Mutations in a nanobody against a DUF6457 domain

A protein surface rich in alanine and glycine offers a binder few side chains to hold, and the charged groups scattered across it are costly to bury without a partner. This is the problem posed by a helix-and-loop site on the target, a DUF6457 domain-containing protein from Actinomycetes. All structures and outcomes described here are a structural model's predictions, and none is verified by measurement.

Target sequence: MTSDDWLARVAADLGVEPLAKTDDLLDLTREIAHSLERRFGPLTLFLLGQAVAAGGDRDVLVARLRAMLPAG

Starting nanobody sequence: QVQLQESGGGLVQPGGSLRLSCAASGRTSSILDVSWFRQAPGKEREFVAVAFLDVGRTFYADSVQGRFTVSRDDAKNTVYLQMNSLKPEDTAVYYCAITLKGLPGLGYAYWGQGTQVTVSS

Residues are numbered sequentially along each chain, not by an antibody scheme. Mutations are always in the binder, and each step is built on and compared with the running best. Initially that is the starting design, which cannot be placed reliably on the target.

Step 1 combines F52M in CDR2 with G107R in CDR3; neither original residue has defined contacts. The variant is predicted to bind about as well as the running best. It does adopt a defined position, with M52 against target A63 and R64 and R107 against target G55, but these contacts bring no clear advantage and the mutations are dropped.

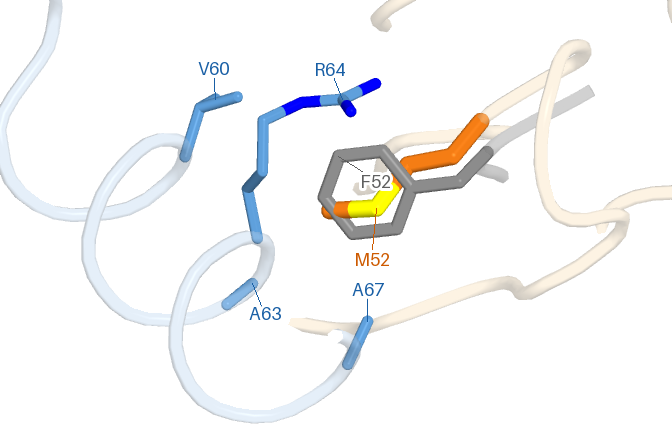
F52M near target V60, A63, R64 and A67, with the old side chain in gray, the new one in orange and target residues in blue. Only one of the repeated predictions is pictured each time, with dashes for its possible hydrogen bonds; some don't hold up in repeat predictions, and the text doesn't count them.

Step 2 makes F59D at a CDR2 position with no known partners. The binder is then expected to grip the target more loosely than the running best does. Its placement remains uncertain, so contacts cannot explain the loss, although a small carboxylate is a poor substitute for a ring wherever nonpolar packing is needed.

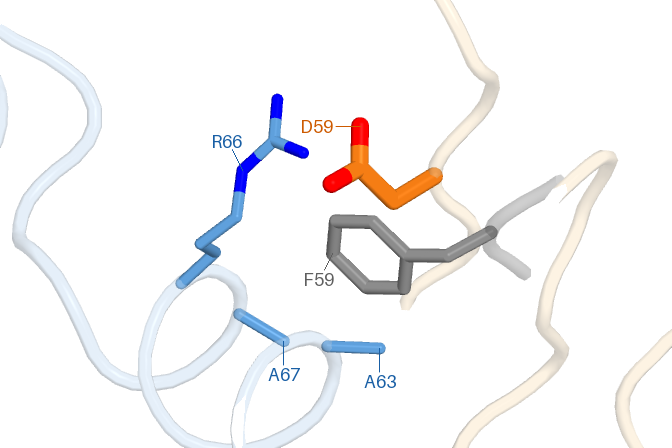
F59D with target A63, R66 and A67.

Step 3, G105A, adds a methyl group to a CDR3 glycine that has no assigned contacts. The variant is predicted to show binding on par with the running best. No reliable binding geometry emerges, and the glycine stays.

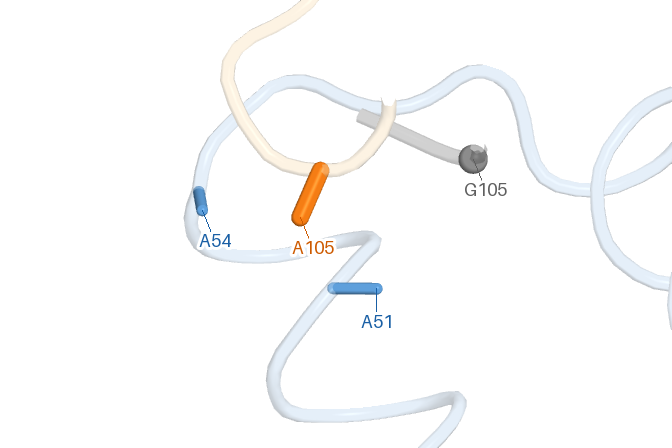
G105A with target A51 and A54, the old binder overlaid on the new pose.

Step 4 pairs R57W in CDR2 with G105M, again at positions whose contacts are unresolved. The predicted result is poorer binding. Both mutations add hydrophobic bulk and one removes a charge, but without a dependable structure neither can be singled out.

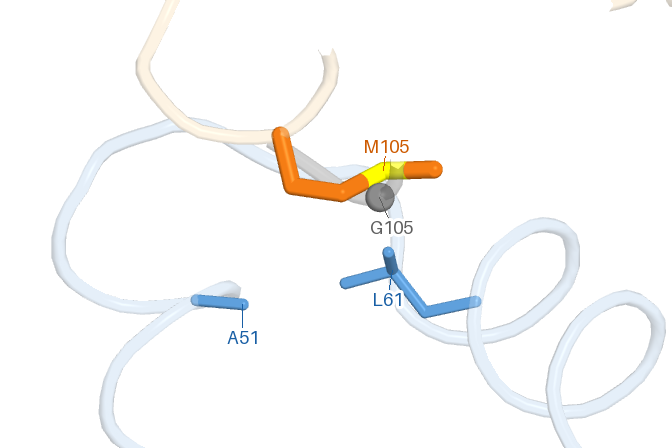
G105M with target A51 and L61.

Step 5 introduces F52L and R57V, replacing two large CDR2 residues of undetermined contacts with smaller aliphatic ones. The modelled interaction with the target persists essentially unaltered. The complex is still poorly defined, so this says little about what either position prefers.

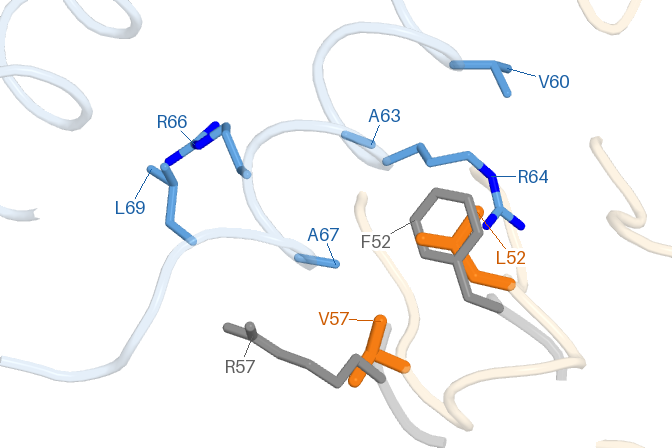
F52L and R57V with target V60, A63, R64, R66, A67 and L69.

Step 6, D54G, removes a CDR2 carboxylate with no identified partner. This gives a decline in predicted binding. No trustworthy contacts are available to explain it; the lost charge and the added flexibility of glycine are both possible causes.

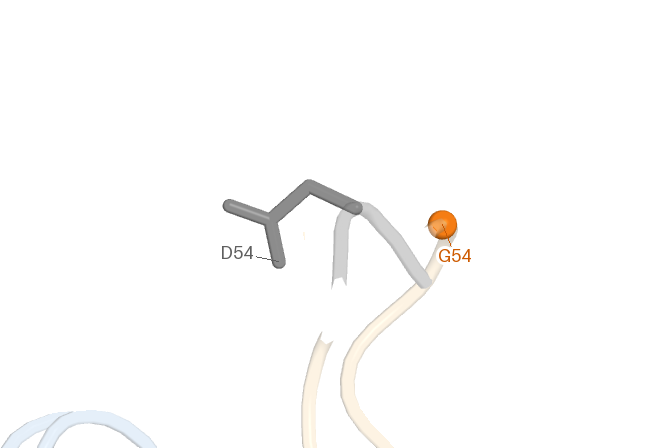
D54G, with the old binder overlaid on the new pose and no target residue near enough to draw.

Step 7 combines D33N in CDR1 with L106F in CDR3, neither of which has established contacts beforehand. The variant is predicted to be a stronger binder and becomes the running best. The nanobody now takes a defined position, in which F106 lies against target V60, L61 and R64 while N33 just grazes V60. The ring plausibly fills a nonpolar patch better than leucine, and removing a negative charge beside V60 may also help, but the two effects are not separated.

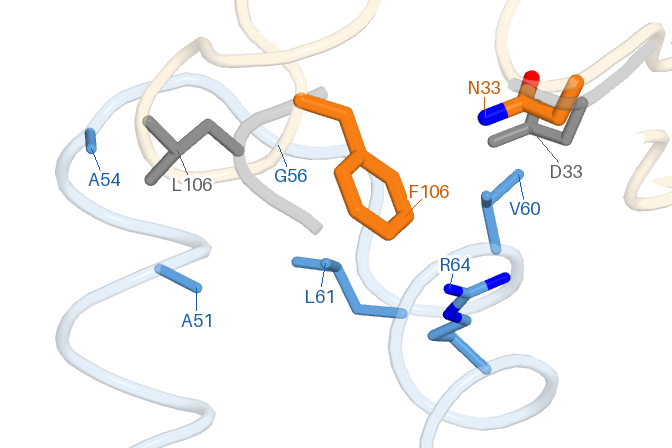
L106F and D33N with target A51, A54, G56, V60, L61 and R64.

Step 8 makes F52I and D54G together. In the running best, F52 rests on target V60, A63 and R64, and D54 forms a salt bridge with R64. With both mutations, the binder is expected to hold the target far more loosely, and its placement becomes uncertain again. Losing an aromatic face and a charge pair around the same arginine is a likely cause, consistent with the earlier decline for D54G alone.

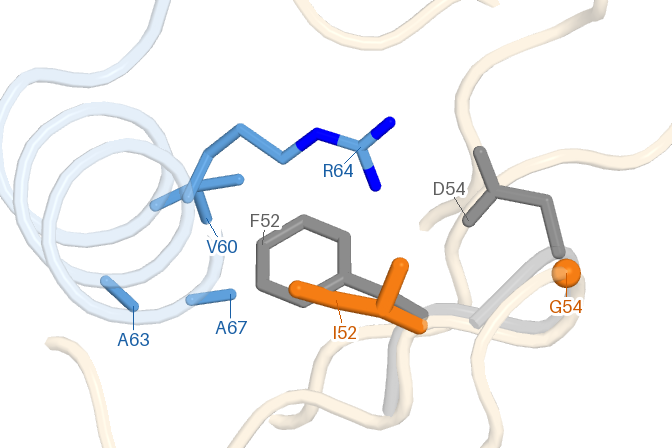
F52I and D54G with target V60, A63, R64 and A67, the variant overlaid on the earlier design's pose.

Step 9, N33S, shortens a residue that makes only glancing contact with target V60. Predicted binding is comparable to that of the running best. Serine brushes V60 in the same way, suggesting that the amide contributes little here, and N33 is retained.

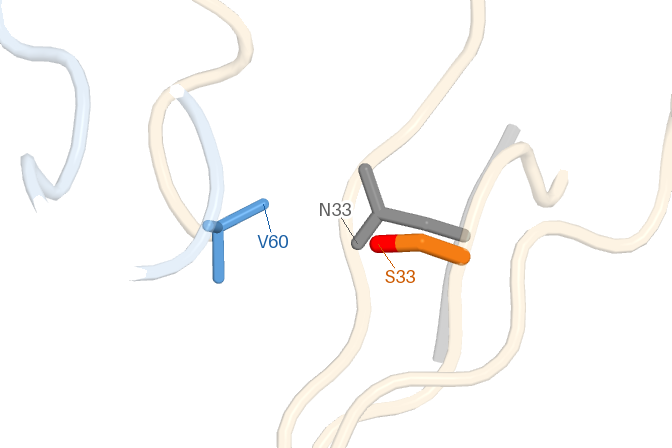
N33S beside target V60.

Step 10 combines V55N and P104T. Binder V55 lightly touches target R64, and binder P104 lightly touches target A54. The computed outcome is much poorer binding, and the complex is no longer well defined. Such slight contacts hardly account for so large a loss; replacing proline may loosen CDR3, or asparagine may disturb CDR2 next to the salt bridge.

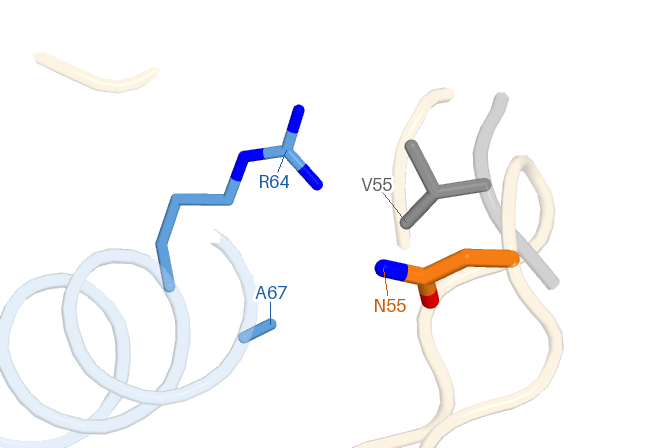
V55N with target R64 and A67.

Step 11 makes L103S and Y108L in CDR3, where neither original residue touches the target consistently. The modelled interaction strengthens, and both mutations are carried forward. S103 still has no stable contact, while L108 just reaches target D57. Elsewhere, binder F52 gains contact with target A67, and binder G105 forms a backbone-to-backbone hydrogen bond with target G56. The benefit may therefore be indirect, through a better-seated loop, and cannot be assigned to either mutation alone.

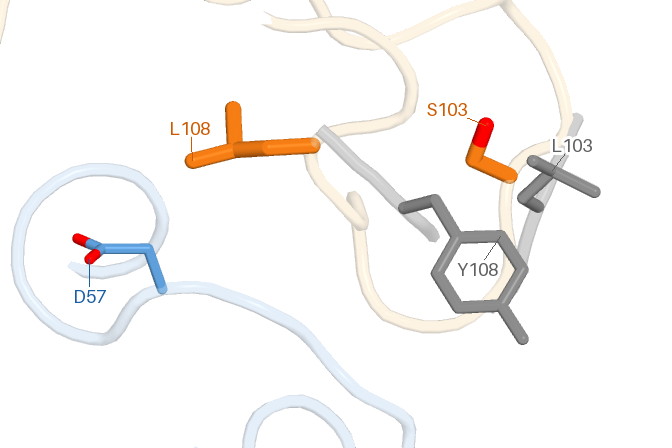
Y108L and L103S with target D57.

Step 12 tests G107R by itself, at a glycine that skims target G55 and G56. Predicted binding improves, and the variant becomes the running best. R107 lightly touches target A54, G55 and G56, while the G105 hydrogen bond and the contact of F52 with V60 disappear. Binder D62 also no longer sits close to target D24. Relief of that like-charge repulsion may contribute, but the contacts do not clearly explain the gain. The same mutation brought no advantage in step 1, where it accompanied F52M in a different background.

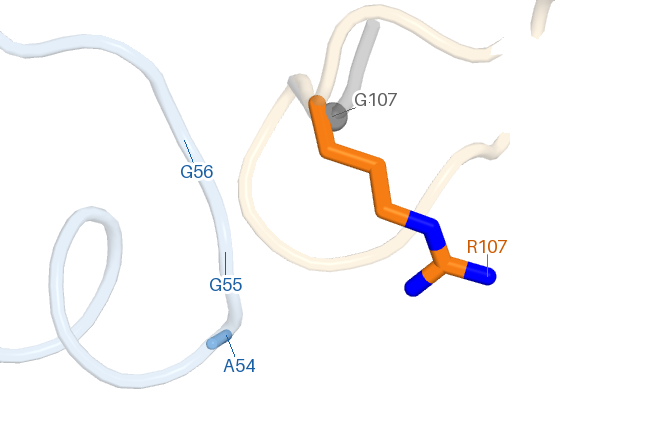
G107R with target A54, G55 and G56.

Step 13 pairs G105M with R107V. G105 is in light contact with target A51, A54, G56 and L61, and R107 with target A54, G55 and G56. The variant is predicted to be a weaker binder than the running best. M105 presses on A51 and A54, and V107 only grazes G55. Binder F52 regains target V60 as framework residue F37 loses it. Methionine may nudge the binder out of place, or the short, branched valine may suit the target loop poorly.

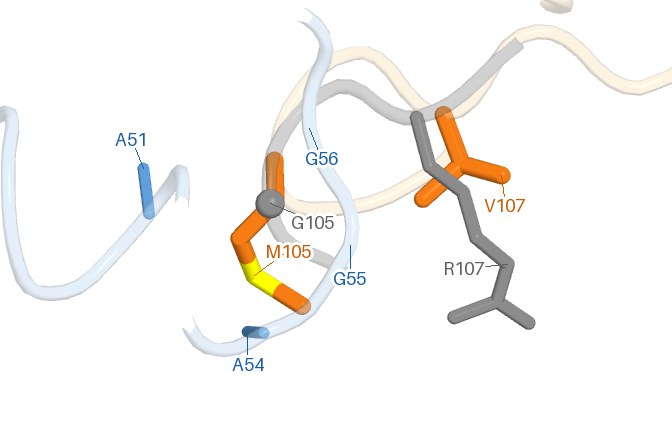
G105M and R107V with target A51, A54, G55 and G56.

Step 14 returns to G105A, now with the glycine known to lie near target A51, A54, G56 and L61. The binder is expected to grip about as tightly as the running best does. A105 settles against A51 and A54 and F52 regains V60, but both F37 and F106 lose V60. The gains and losses appear to cancel, and the mutation is not kept.

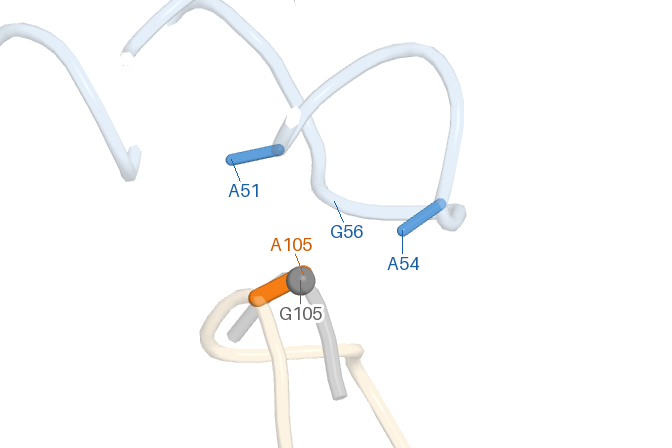
G105A with target A51, A54 and G56.

Step 15 combines V55Q, at the valine that brushes target R64, with G105R, at that same closely surrounded glycine. The variant shows far weaker predicted binding and cannot be positioned with confidence. A long, charged side chain probably fits badly among target A51, A54 and L61. However, both variants with a polar residue at binder position 55 fare very poorly, so V55Q may share the responsibility.

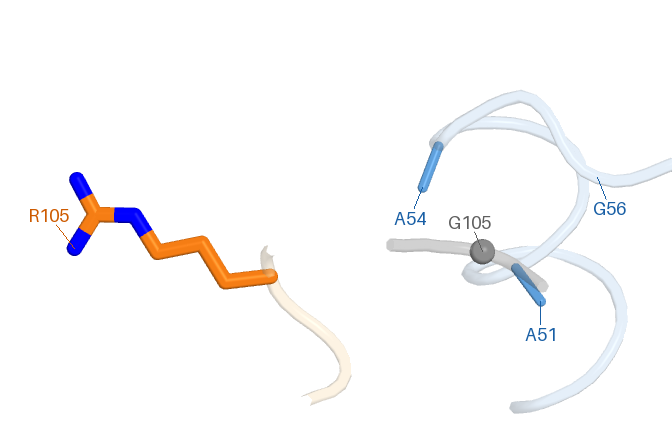
G105R with target A51, A54 and G56, the variant overlaid on the earlier design's pose.

Step 16, R107Q, removes the charge from the residue skirting target A54, G55 and G56. Predicted binding is essentially unaffected. Q107 hydrogen-bonds to the backbone of A54 and lies against G55, which suggests that a long polar side chain can serve here without a positive charge. R107 stays in the running best.

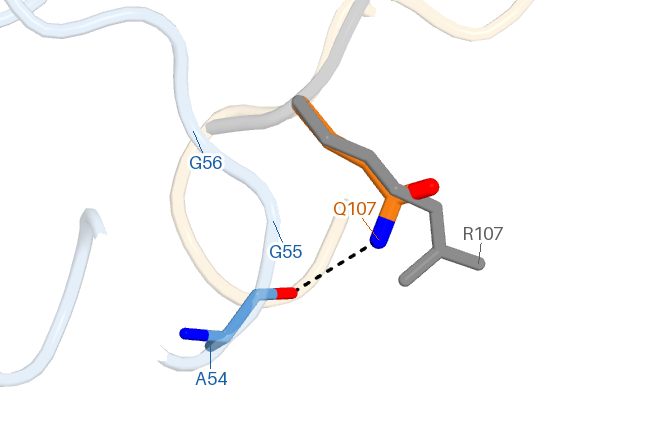
R107Q with target A54, G55 and G56.

Step 17 makes S35R at a CDR1 serine in marginal contact with target V60. The modelled interaction weakens sharply, and no reliable placement remains. Arginine probably has too little room beside V60, which binder F37 and F106 already flank, and would bring a charge into nonpolar surroundings.

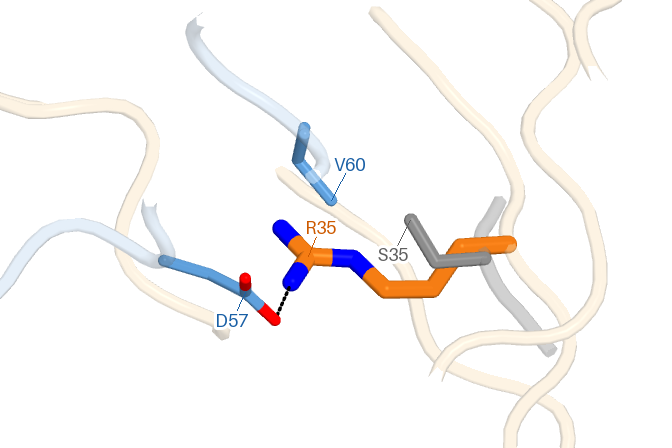
S35R with target D57 and V60.

Step 18 applies N33S to the current running best, in which N33 still grazes target V60. The result is an improvement in predicted binding, and the mutation is kept. S33 has no persistent contact with the target, so no new interaction explains the gain. A smaller side chain may ease the fit now that CDR3 has changed, which would also account for the neutral result in step 9.

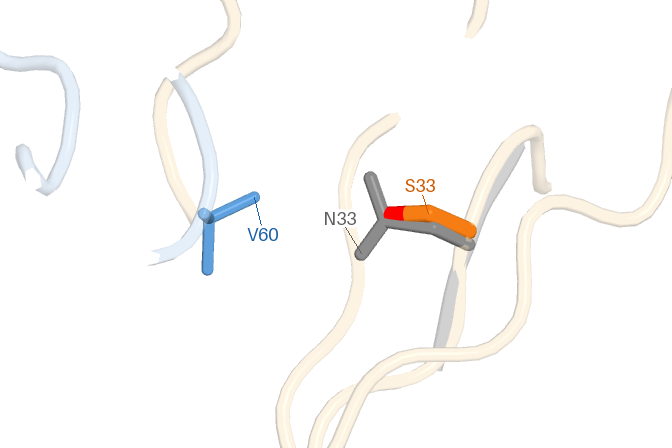
N33S with target V60.

This variant is the best design overall, differing from the start by D33S, L103S, L106F, G107R and Y108L. It is predicted to bind far better than the starting nanobody, although its modelled interface is only moderately certain.

Final nanobody sequence: QVQLQESGGGLVQPGGSLRLSCAASGRTSSILSVSWFRQAPGKEREFVAVAFLDVGRTFYADSVQGRFTVSRDDAKNTVYLQMNSLKPEDTAVYYCAITLKGSPGFRLAYWGQGTQVTVSS

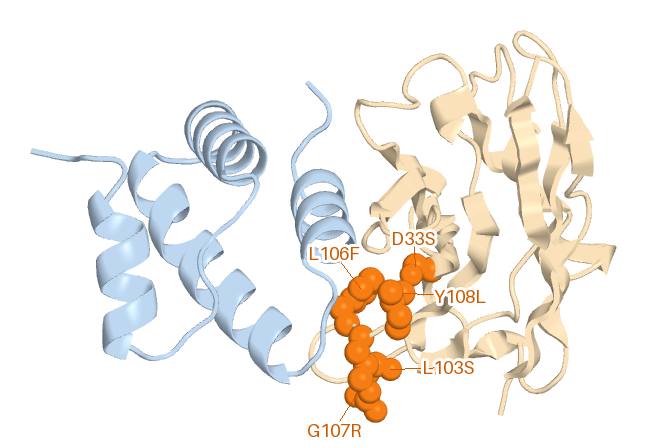
The final complex, with the target in pale blue, the binder in pale orange and side chains that differ from the start as orange spheres.

The predictions favor a binder that covers this target's helical face with aromatic rings. Binder F106 lies on target V60, L61 and R64, F52 on A63, R64 and A67, and F59 on A63, R66 and A67. The framework takes part too, with F37 on target D57 and V60 and F47 on D59 and V60. Two polar contacts complement this packing: the salt bridge from binder D54 to target R64, and a hydrogen bond from binder R57 to the backbone of target A67. At the target loop, binder L108 rests on D57, and position 107 accepts a long polar residue, arginine or glutamine, against G55.

The predictions also favor small side chains where the binder comes close, namely serine at 33 and 35 and glycine or alanine at 105. They disfavor arginine at 35, aspartate at 59 and loss of the D54 carboxylate. Bulky residues at 105, polar residues at 55 and replacement of P104 are also best avoided, although the evidence against these comes only from paired mutations.